# An antibody Fv against a bacterial 1,4-alpha-glucan branching enzyme

The target was a bacterial 1,4-alpha-glucan branching enzyme, or possibly one domain of it. Its site consisted mainly of strands and loops, mixing hydrophobic and charged side chains.

Target sequence: MSPRTHTTSNHEEIKKWAEERKAKPSKVKGTEQDGTSLLRLDFPGYTGENLETITWNEWFEIFDKNKLALLFQEETSEGKKSNFNKIIRKEH

Starting Fv: VH: QVQLVQSGAEVKKPGASVKVSCKASGYNFTKNIMNWVRQAPGQGLEWMGEINPHEGEAYYDEKFQGRVTMTRDTSISTAYMELSRLRSDDTAVYYCARSPPGLPLLLDYWGQGTTVTVSS VL: DIQMTQSPSFLSASVGDRVTITCRASQSITIFLAWYQQKPEKAPKRLIYKGSELDSGVPSRFSGSGSGTEFTLTISSLQPEDFATYYCQQYFVDPATFGQGTKLEIK

In silico complex, binder last:
């Protein structure tokens, strides 16, 4: 059983979770097509080799357009802040 | 050059567990997500899950949740997949496959595969 | 989950033929589709990513097109070594999902 994972499409919740971990809203370079890109969250310590930082407004526009949700974890099994997240399709 | 070398074939009885290893070389093991994909005889490819070797966090397809565990040992650049409570329909070739940097779920290099046969 | 459906499941063709394999996604995946080739007793090999980007070393007779929910893989002039099973795979969202495969036999 996965410890304490949550799913949300709420912008404020996502932004809060990400900024508490100093993550930046990003897209994968070279994936731009028809106003969309592959979205990522870029955490400290990652080189950003294939990532480009974008604004939260741009990130959420793509996120909402593609009916996405964030699966995320607050803490690891050891009680430390977790960076674990997955971008999934919103269920409905 | 990137290479993924898997452990050898296994024959198991129903109810047992199997642990398959995947040794990586030719790149920085902790920089790329490792995926596990299986293929039953005569069937298609089935994604099982992934592990981030840097942090050791894994994410599994719901079908395998509760039976699969993905781990790694960064000191020997090796990923592991363990499947428990084996059934005959778990008979398959099991592959490890690497994702490119920053592109989870896309697969660029594959191991040679490990055949697991589950029979009574 | 996003379901991927390939057609046809089986295709028989002659050397030199143009063949087309179709992959449909149950929901839009924009352009984030890969094509893999698998020969008997071997691991899959990626041919195409981003729907149309050819991997290094892949012959130019292979091409991909499509976006949204409809994608095609085309082999413009079939060669004997192209006998294989072909899979599409979306990598837009978790979990990754594959099409059921298209087995291509050479007459």
């Amino acid at each position: 059983m996965s410890p304490r994972t949550h799913t949300t499409s709420n912008h404020e919740e996502i932004k809060k979770w990400a900024e508490e971990r100093k993550a930046k809203p990003s897209k994968v370079k070279g994936t731009e097509q028809d106003g969309t890109s592959l979205l990522r969250l870029d955490f400290p310590g990652y080189t950003g080799e294939n990532l480009e930082t974008i604004t939260w407004n741009e990130w959420f526009e793509i996120f909402d357009k593609n009916k996405l949700a964030l699966l995320f974890q607050e803490e690891t099994s050891e009680g430390k802040k977790s960076n674990f997240n997955k971008i999934i399709r919103k269920e409905h | 050059q990137v290479q993924l070398v898997q452990s050898g074939a296994e024959v198991k009885k129903p109810g047992a567990s199997v642990k398959v290893s995947c040794k990586a070389s030719g790149y920085n093991f902790t920089k790329n997500i490792m995926n596990w994909v299986r293929q039953a005889p005569g069937q298609g490819l089935e994604w099982m899950g992934e592990i981030n070797p840097h942090e050791g966090e894994a994410y599994y397809d719901e079908k395998f949740q509760g039976r699969v565990t993905m781990t790694r040992d960064t000191s020997i650049s090796t990923a592991y997949m363990e499947l428990s409570r084996l059934r005959s329909d778990d008979t398959a070739v099991y592959y490890c496959a690497r994702s490119p940097p920053g592109l989870p779920l896309l697969l660029d290099y594959w191991g040679q595969g490990t055949t697991v046969t589950v029979s009574s | 989950d996003i379901q991927m459906t390939q057609s046809p499941s089986f295709l028989s063709a002659s050397v030199g033929d143009r063949v087309t394999i179709t992959c449909r996604a149950s929901q839009s995946i924009t352009i984030f589709l890969a094509w893999y080739q698998q020969k008997p007793e071997k691991a899959p090999k990626r041919l195409i990513y981003k729907g149309s980007e050819l991997d290094s070393g892949v012959p130019s007779r292979f091409s991909g097109s499509g976006s949204g929910t409809e994608f095609t893989l085309t082999i413009s002039s079939l060669q004997p070594e192209d006998f294989a099973t072909y899979y599409c795979q979306q990598y837009f969202v978790d979990p990754a999902t594959f099409g059921q495969g298209t087995k291509l036999e050479i007459k």

Every structure and binding outcome here was computed, and nothing was measured. Binder residues carry H: (heavy) or L: (light), target residues have no prefix, and numbering is sequential along each chain. Each mutant was made from the incumbent, the best design so far.

## The light-chain loops and their heavy-chain neighbours

With H:E55->D, L:Y91->T and L:D94->Y, predicted affinity was lower. L:Y91 had rested against L38, and L:D94 against K86 while pairing backbones with I87; H:E55 had only grazed N83. The mutant could not be placed reliably, leaving its new contacts unknown.

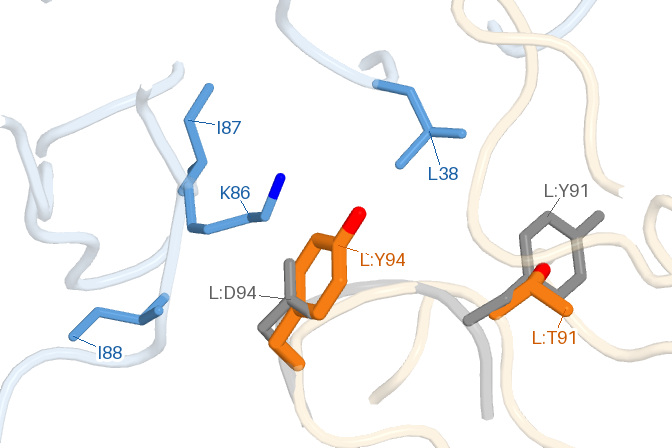
L:D94->Y and L:Y91->T near L38, K86 and I87, with old side chains gray, new ones orange and target residues blue. Dashes in these pictures mark polar contacts in a single prediction; the text goes by what most predictions agree on, which may be fewer bonds.

H:E55->A, L:K50->T and L:F92->S sent computed binding sharply down. L:K50 had hydrogen-bonded to the G30 backbone, and L:F92 had covered L38, N66 and L68. No dependable pose emerged, but the shorter replacements plausibly reached neither site.

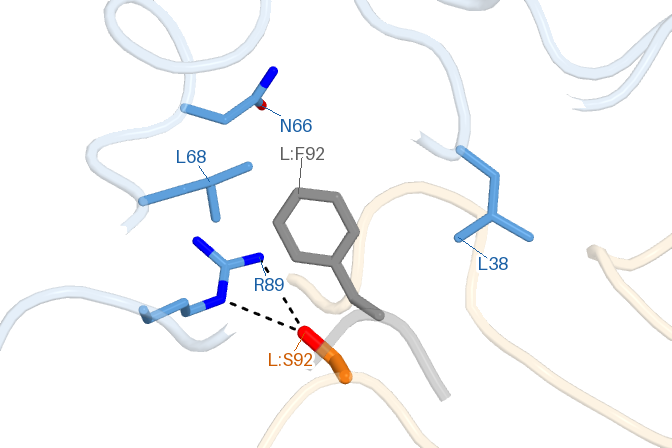
L:F92->S beside L38, N66 and L68.

The mutant carrying L:F32->Y, L:Y91->L and L:F92->L was less likely to bind, by the model. All three original rings had touched L38. The new arrangement was uncertain, though the loss suggested that shape mattered here as well as hydrophobicity.

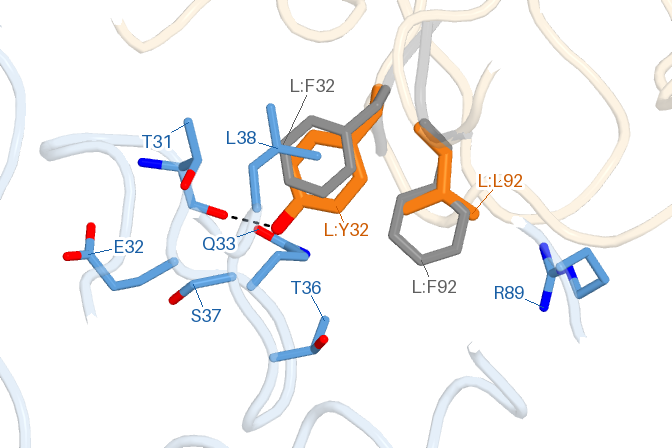
L:F32->Y and L:F92->L around T31, S37 and L38.

Computed binding went down with H:Y59->E, H:L103->I and L:Y91->S. H:Y59 had lain across L71, F84 and K86, H:L103 against V28, and L:Y91 against L38. With several patches altered and no trustworthy structure, the cause stayed open.

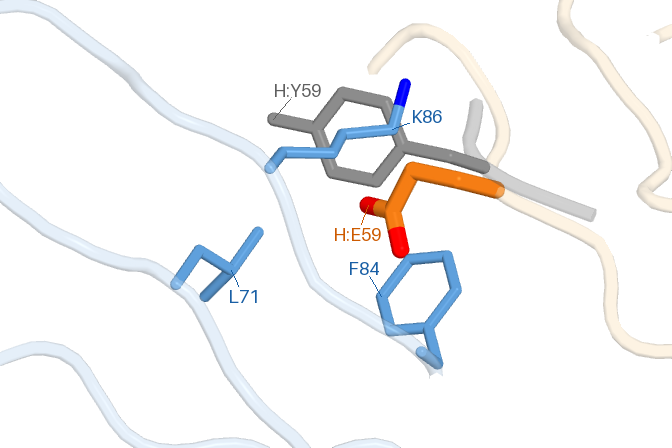
H:Y59->E beside L71, F84 and K86.

H:P104->Q, L:K50->H and L:D94->M gave much lower predicted affinity. The original residues had met R40, the G30 backbone and K86, respectively. Losing the lysine's reach or the negative charge near K86 may have hurt, but the pose was too uncertain to tell.

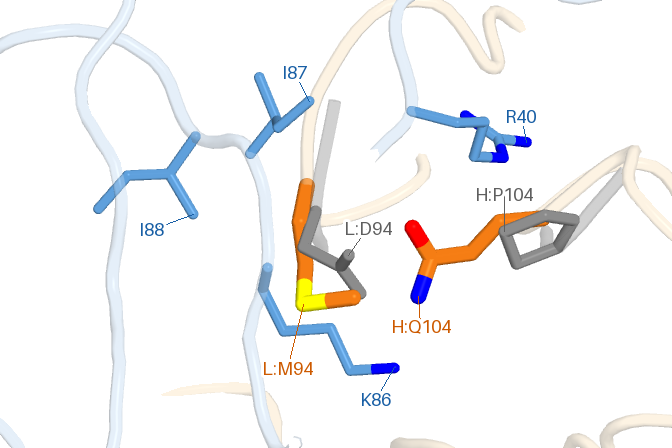
L:D94->M and H:P104->Q with R40, K86 and I87.

After H:E55->D, L:F32->A and L:F92->H, computed binding fell steeply. L:F32 had contacted T31, S37 and L38. Although the complex was unresolved, removing that ring and making L:92 more polar probably weakened the cover over L38.

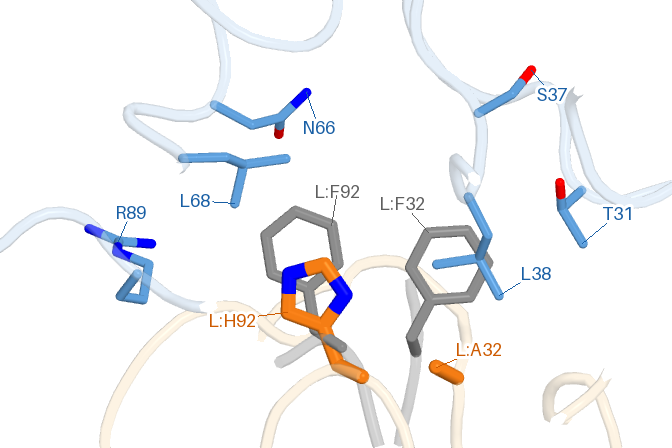
L:F92->H and L:F32->A near T31, L38 and L68.

H:P104->A with L:F92->L made the Fv far less likely to bind, by the model. The proline had leaned on R40 and the phenylalanine on L38, N66 and L68. Both replacements were nonpolar, yet no convincing pose remained, again hinting at shape.

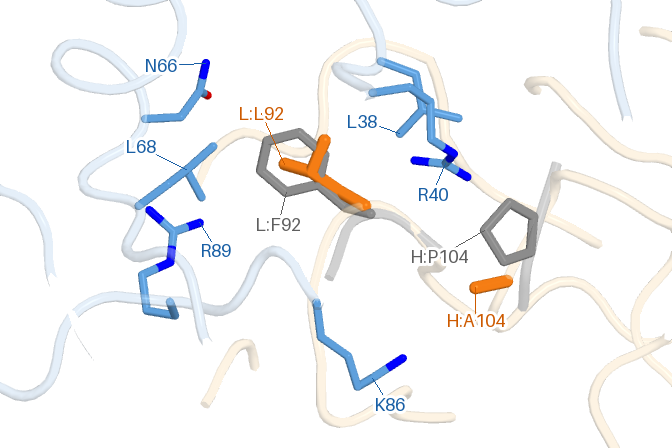
L:F92->L and H:P104->A with L38, R40 and L68.

## The heavy-chain loops at F84, R40 and Y46

H:E57->D, H:Y59->A and H:P104->D gave much higher predicted affinity, and this mutant became the incumbent. H:D104 kept the proline's contact with R40 and added a salt bridge, pairing its carboxylate with the positive guanidinium. H:D57 settled against F84, which the longer glutamate had merely brushed, while H:A59 retained F84 and K86 but gave up L71. The salt bridge was an attractive explanation, although no mutation was tested alone.

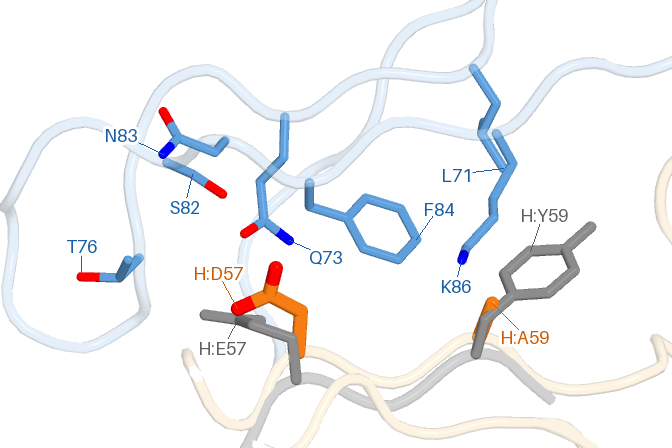
H:Y59->A and H:E57->D near L71, F84 and K86.

Combining H:A59->Y with H:P101->W lowered computed binding. Tyrosine regained L71, and tryptophan reached Y46 while keeping the backbone hydrogen bond to N50. These added contacts did not explain the decline.

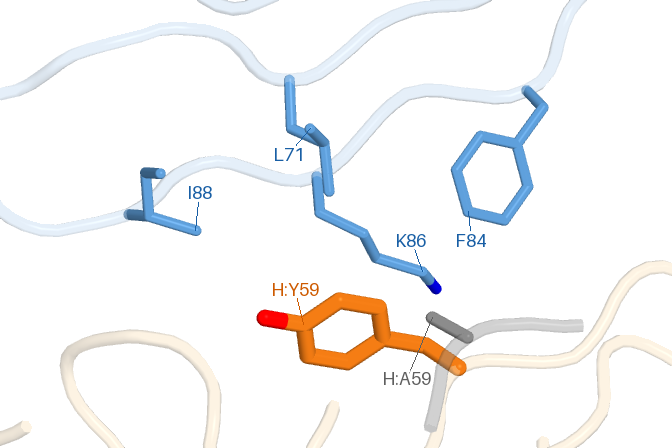
H:A59->Y with L71, F84, K86 and I88.

Predicted affinity was far lower for H:A59->V, H:P101->T and L:K50->T. The old contacts with F84, K86, N50 and G30 could not be followed, because placement was unreliable. Like both earlier mutants lacking L:K50, this one suffered heavily, suggesting that its bond to G30 mattered.

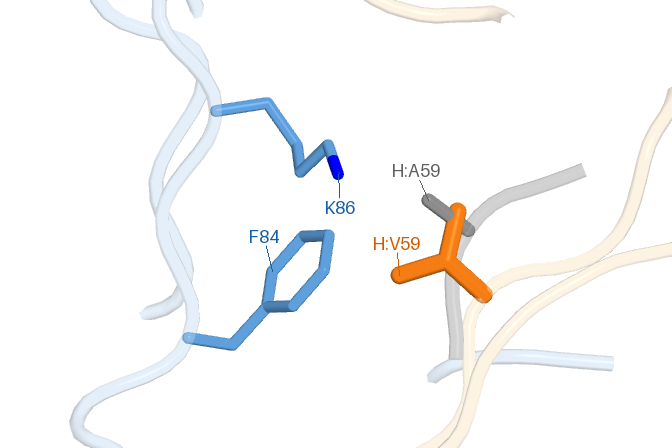
H:A59->V beside F84 and K86.

H:K31->L, H:A59->F and H:P101->S left the Fv less likely to bind, by the model. H:31 traded a glancing contact with Y46 for one with T47, phenylalanine reached L71, and serine preserved the backbone bond to N50. Nothing there clearly accounted for the loss.

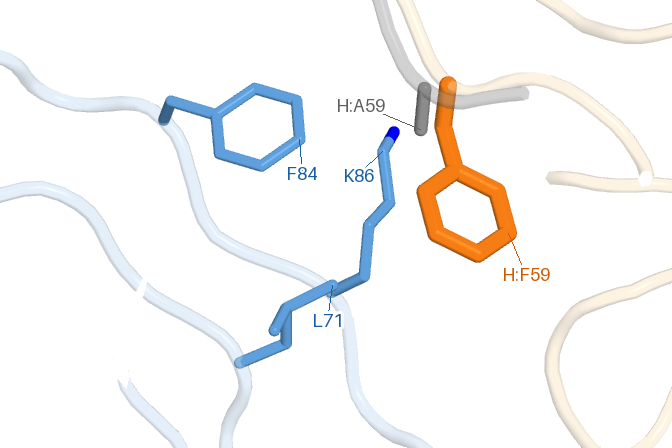
H:A59->F beside L71, F84 and K86.

With H:H54->K, H:A59->Y and L:D94->S, computed binding was about level, and the incumbent stayed. H:54 exchanged contact with Y46 for a hydrogen bond to the G45 backbone, and tyrosine recovered L71. L:S94 lost K86 but still paired backbones with I87. Gains and losses may have cancelled.

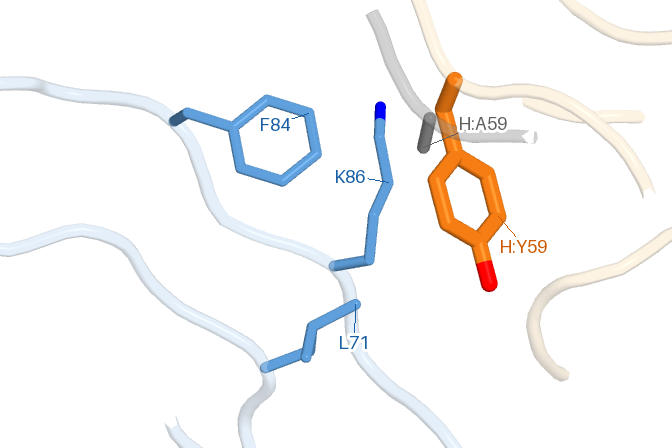
H:A59->Y against L71, F84 and K86.

## The N50 loop and R89

H:P101->N and L:Q27->D raised predicted affinity, and both were carried forward. H:N101 kept the backbone bond to N50. L:D27 still lay against R89, but replaced glutamine's hydrogen bond with salt bridges to R89 and K67. An acid suited this basic corner, though the asparagine may also have contributed.

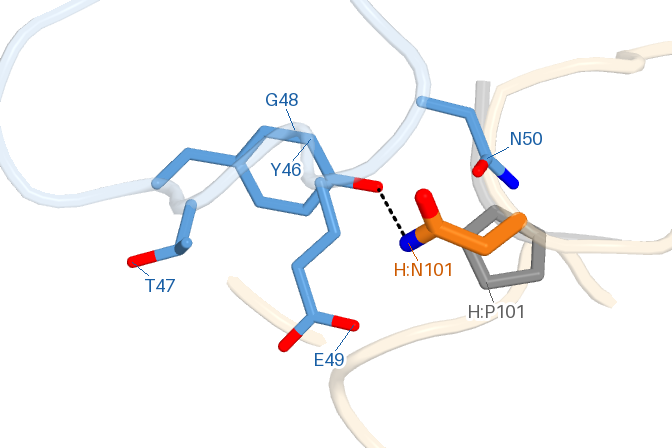
H:P101->N along the target loop from Y46 to N50.

H:G102->Y and L:D27->Q drove computed binding far down. Glycine's backbone bond to R40 disappeared, and tyrosine only skimmed V28, R40 and L51. H:N101 also lost its bond to N50 and H:D104 its packing against R40, suggesting that the bulky ring displaced the loop. Meanwhile, L:Q27 fell back from salt bridges to a hydrogen bond with R89.

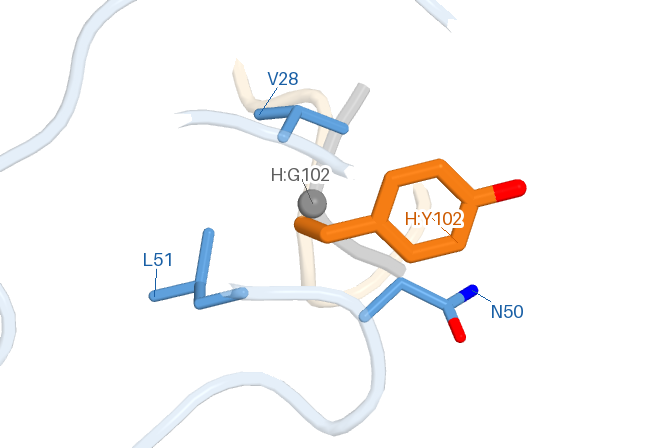
H:G102->Y near V28, N50 and L51.

H:G102->D and L:S28->K left predicted affinity essentially unchanged, so neither was kept. Aspartate preserved the backbone bond to R40, nestled against G48, N50 and L51, and hydrogen-bonded to the E49 and N50 backbones, so glycine was apparently not essential. L:K28 retained its backbone bond to R89, but the bridge from L:D27 to K67 vanished, perhaps offsetting any gain.

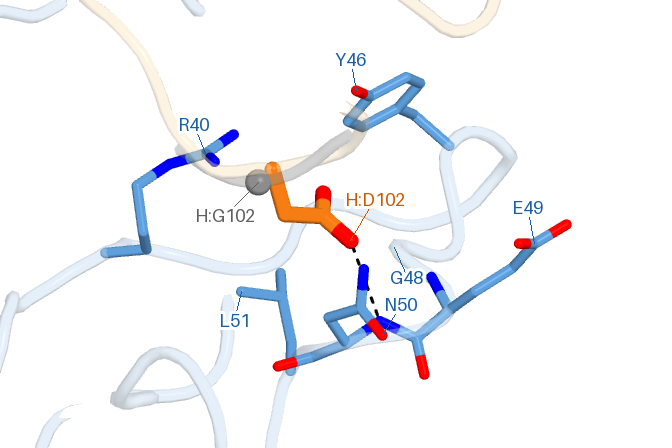
H:G102->D among R40, G48, E49, N50 and L51.

## The surfaces around F84, V28 and T36

The Fv with H:A58->T, H:A59->Y and L:D27->Q was much less likely to bind, by the model. H:58 remained at the fringe of F84, tyrosine gained L71 but lost F84, and L:27 surrendered its salt bridges. Both reversions to L:Q27 thus accompanied large losses, supporting the acid's value without isolating it.

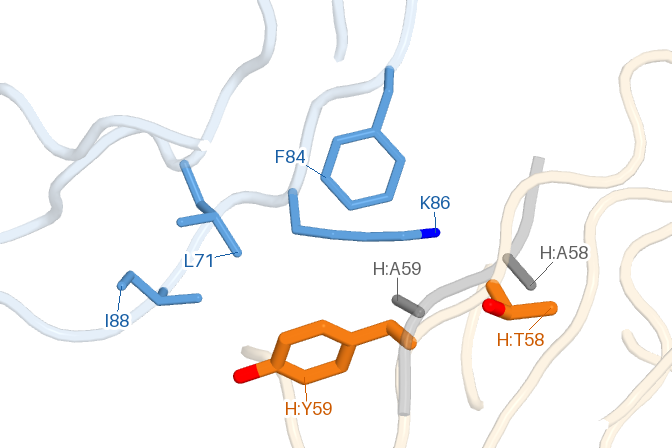
H:A59->Y and H:A58->T near L71, F84 and K86.

For H:T30->K, H:L103->H and L:T30->V, computed binding went up, and all three were kept. H:30 lost its faint contact with Y46 and found no stable partner, while histidine lay against V28 as leucine had. L:V30 held T36 and added Q33, possibly because a methyl group fitted there better than threonine's hydroxyl. The individual contributions could not be separated.

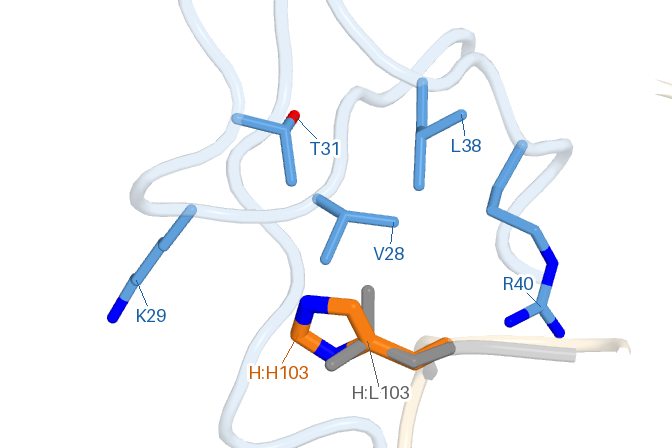
H:L103->H with V28, T31, L38 and R40.

## The whole interface

That last mutant was the best design, with much higher predicted affinity than the start and a confidently modelled interface. It carried H:T30->K, H:E57->D, H:Y59->A, H:P101->N, H:L103->H, H:P104->D, L:Q27->D and L:T30->V.

Final Fv: VH: QVQLVQSGAEVKKPGASVKVSCKASGYNFKKNIMNWVRQAPGQGLEWMGEINPHEGDAAYDEKFQGRVTMTRDTSISTAYMELSRLRSDDTAVYYCARSPNGHDLLLDYWGQGTTVTVSS VL: DIQMTQSPSFLSASVGDRVTITCRASDSIVIFLAWYQQKPEKAPKRLIYKGSELDSGVPSRFSGSGSGTEFTLTISSLQPEDFATYYCQQYFVDPATFGQGTKLEIK

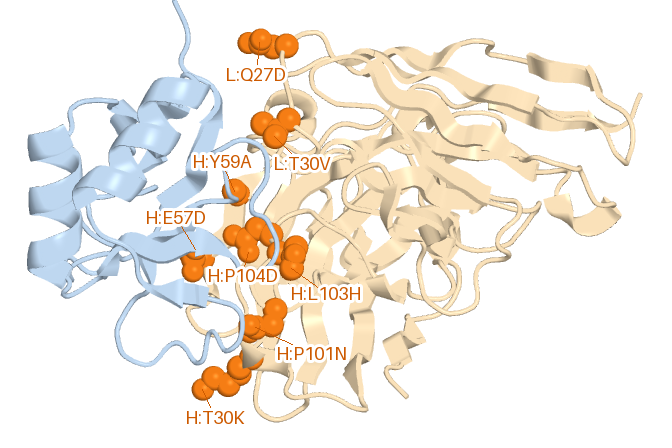
The final complex, with the target pale blue, the binder pale orange and side chains differing from the start as orange spheres.

The predictions favored acids facing the target's basic residues: H:D104 at R40 and L:D27 at K67 and R89, alongside the unvaried H:E50 at K86. They favored keeping the aromatic L:F32, L:Y91 and L:F92 around L38, and the long hydrogen-bond donor L:K50 at G30. Compact H:D57 and H:A59 suited F84, H:H103 covered V28, and L:V30 met Q33 and T36. Polar H:N101 ended up hydrogen-bonded to Y46 and the E49 backbone, while the backbones of H:101, H:102, L:28 and L:94 held N50, R40, R89 and I87, respectively.

Because mutations always came in groups, each preference remained an inference. The predictions argued against trimming the light-chain aromatics, replacing L:K50, neutralizing L:D27 or putting a bulky ring at H:102, and no mutant that restored a ring at H:59 improved on its incumbent.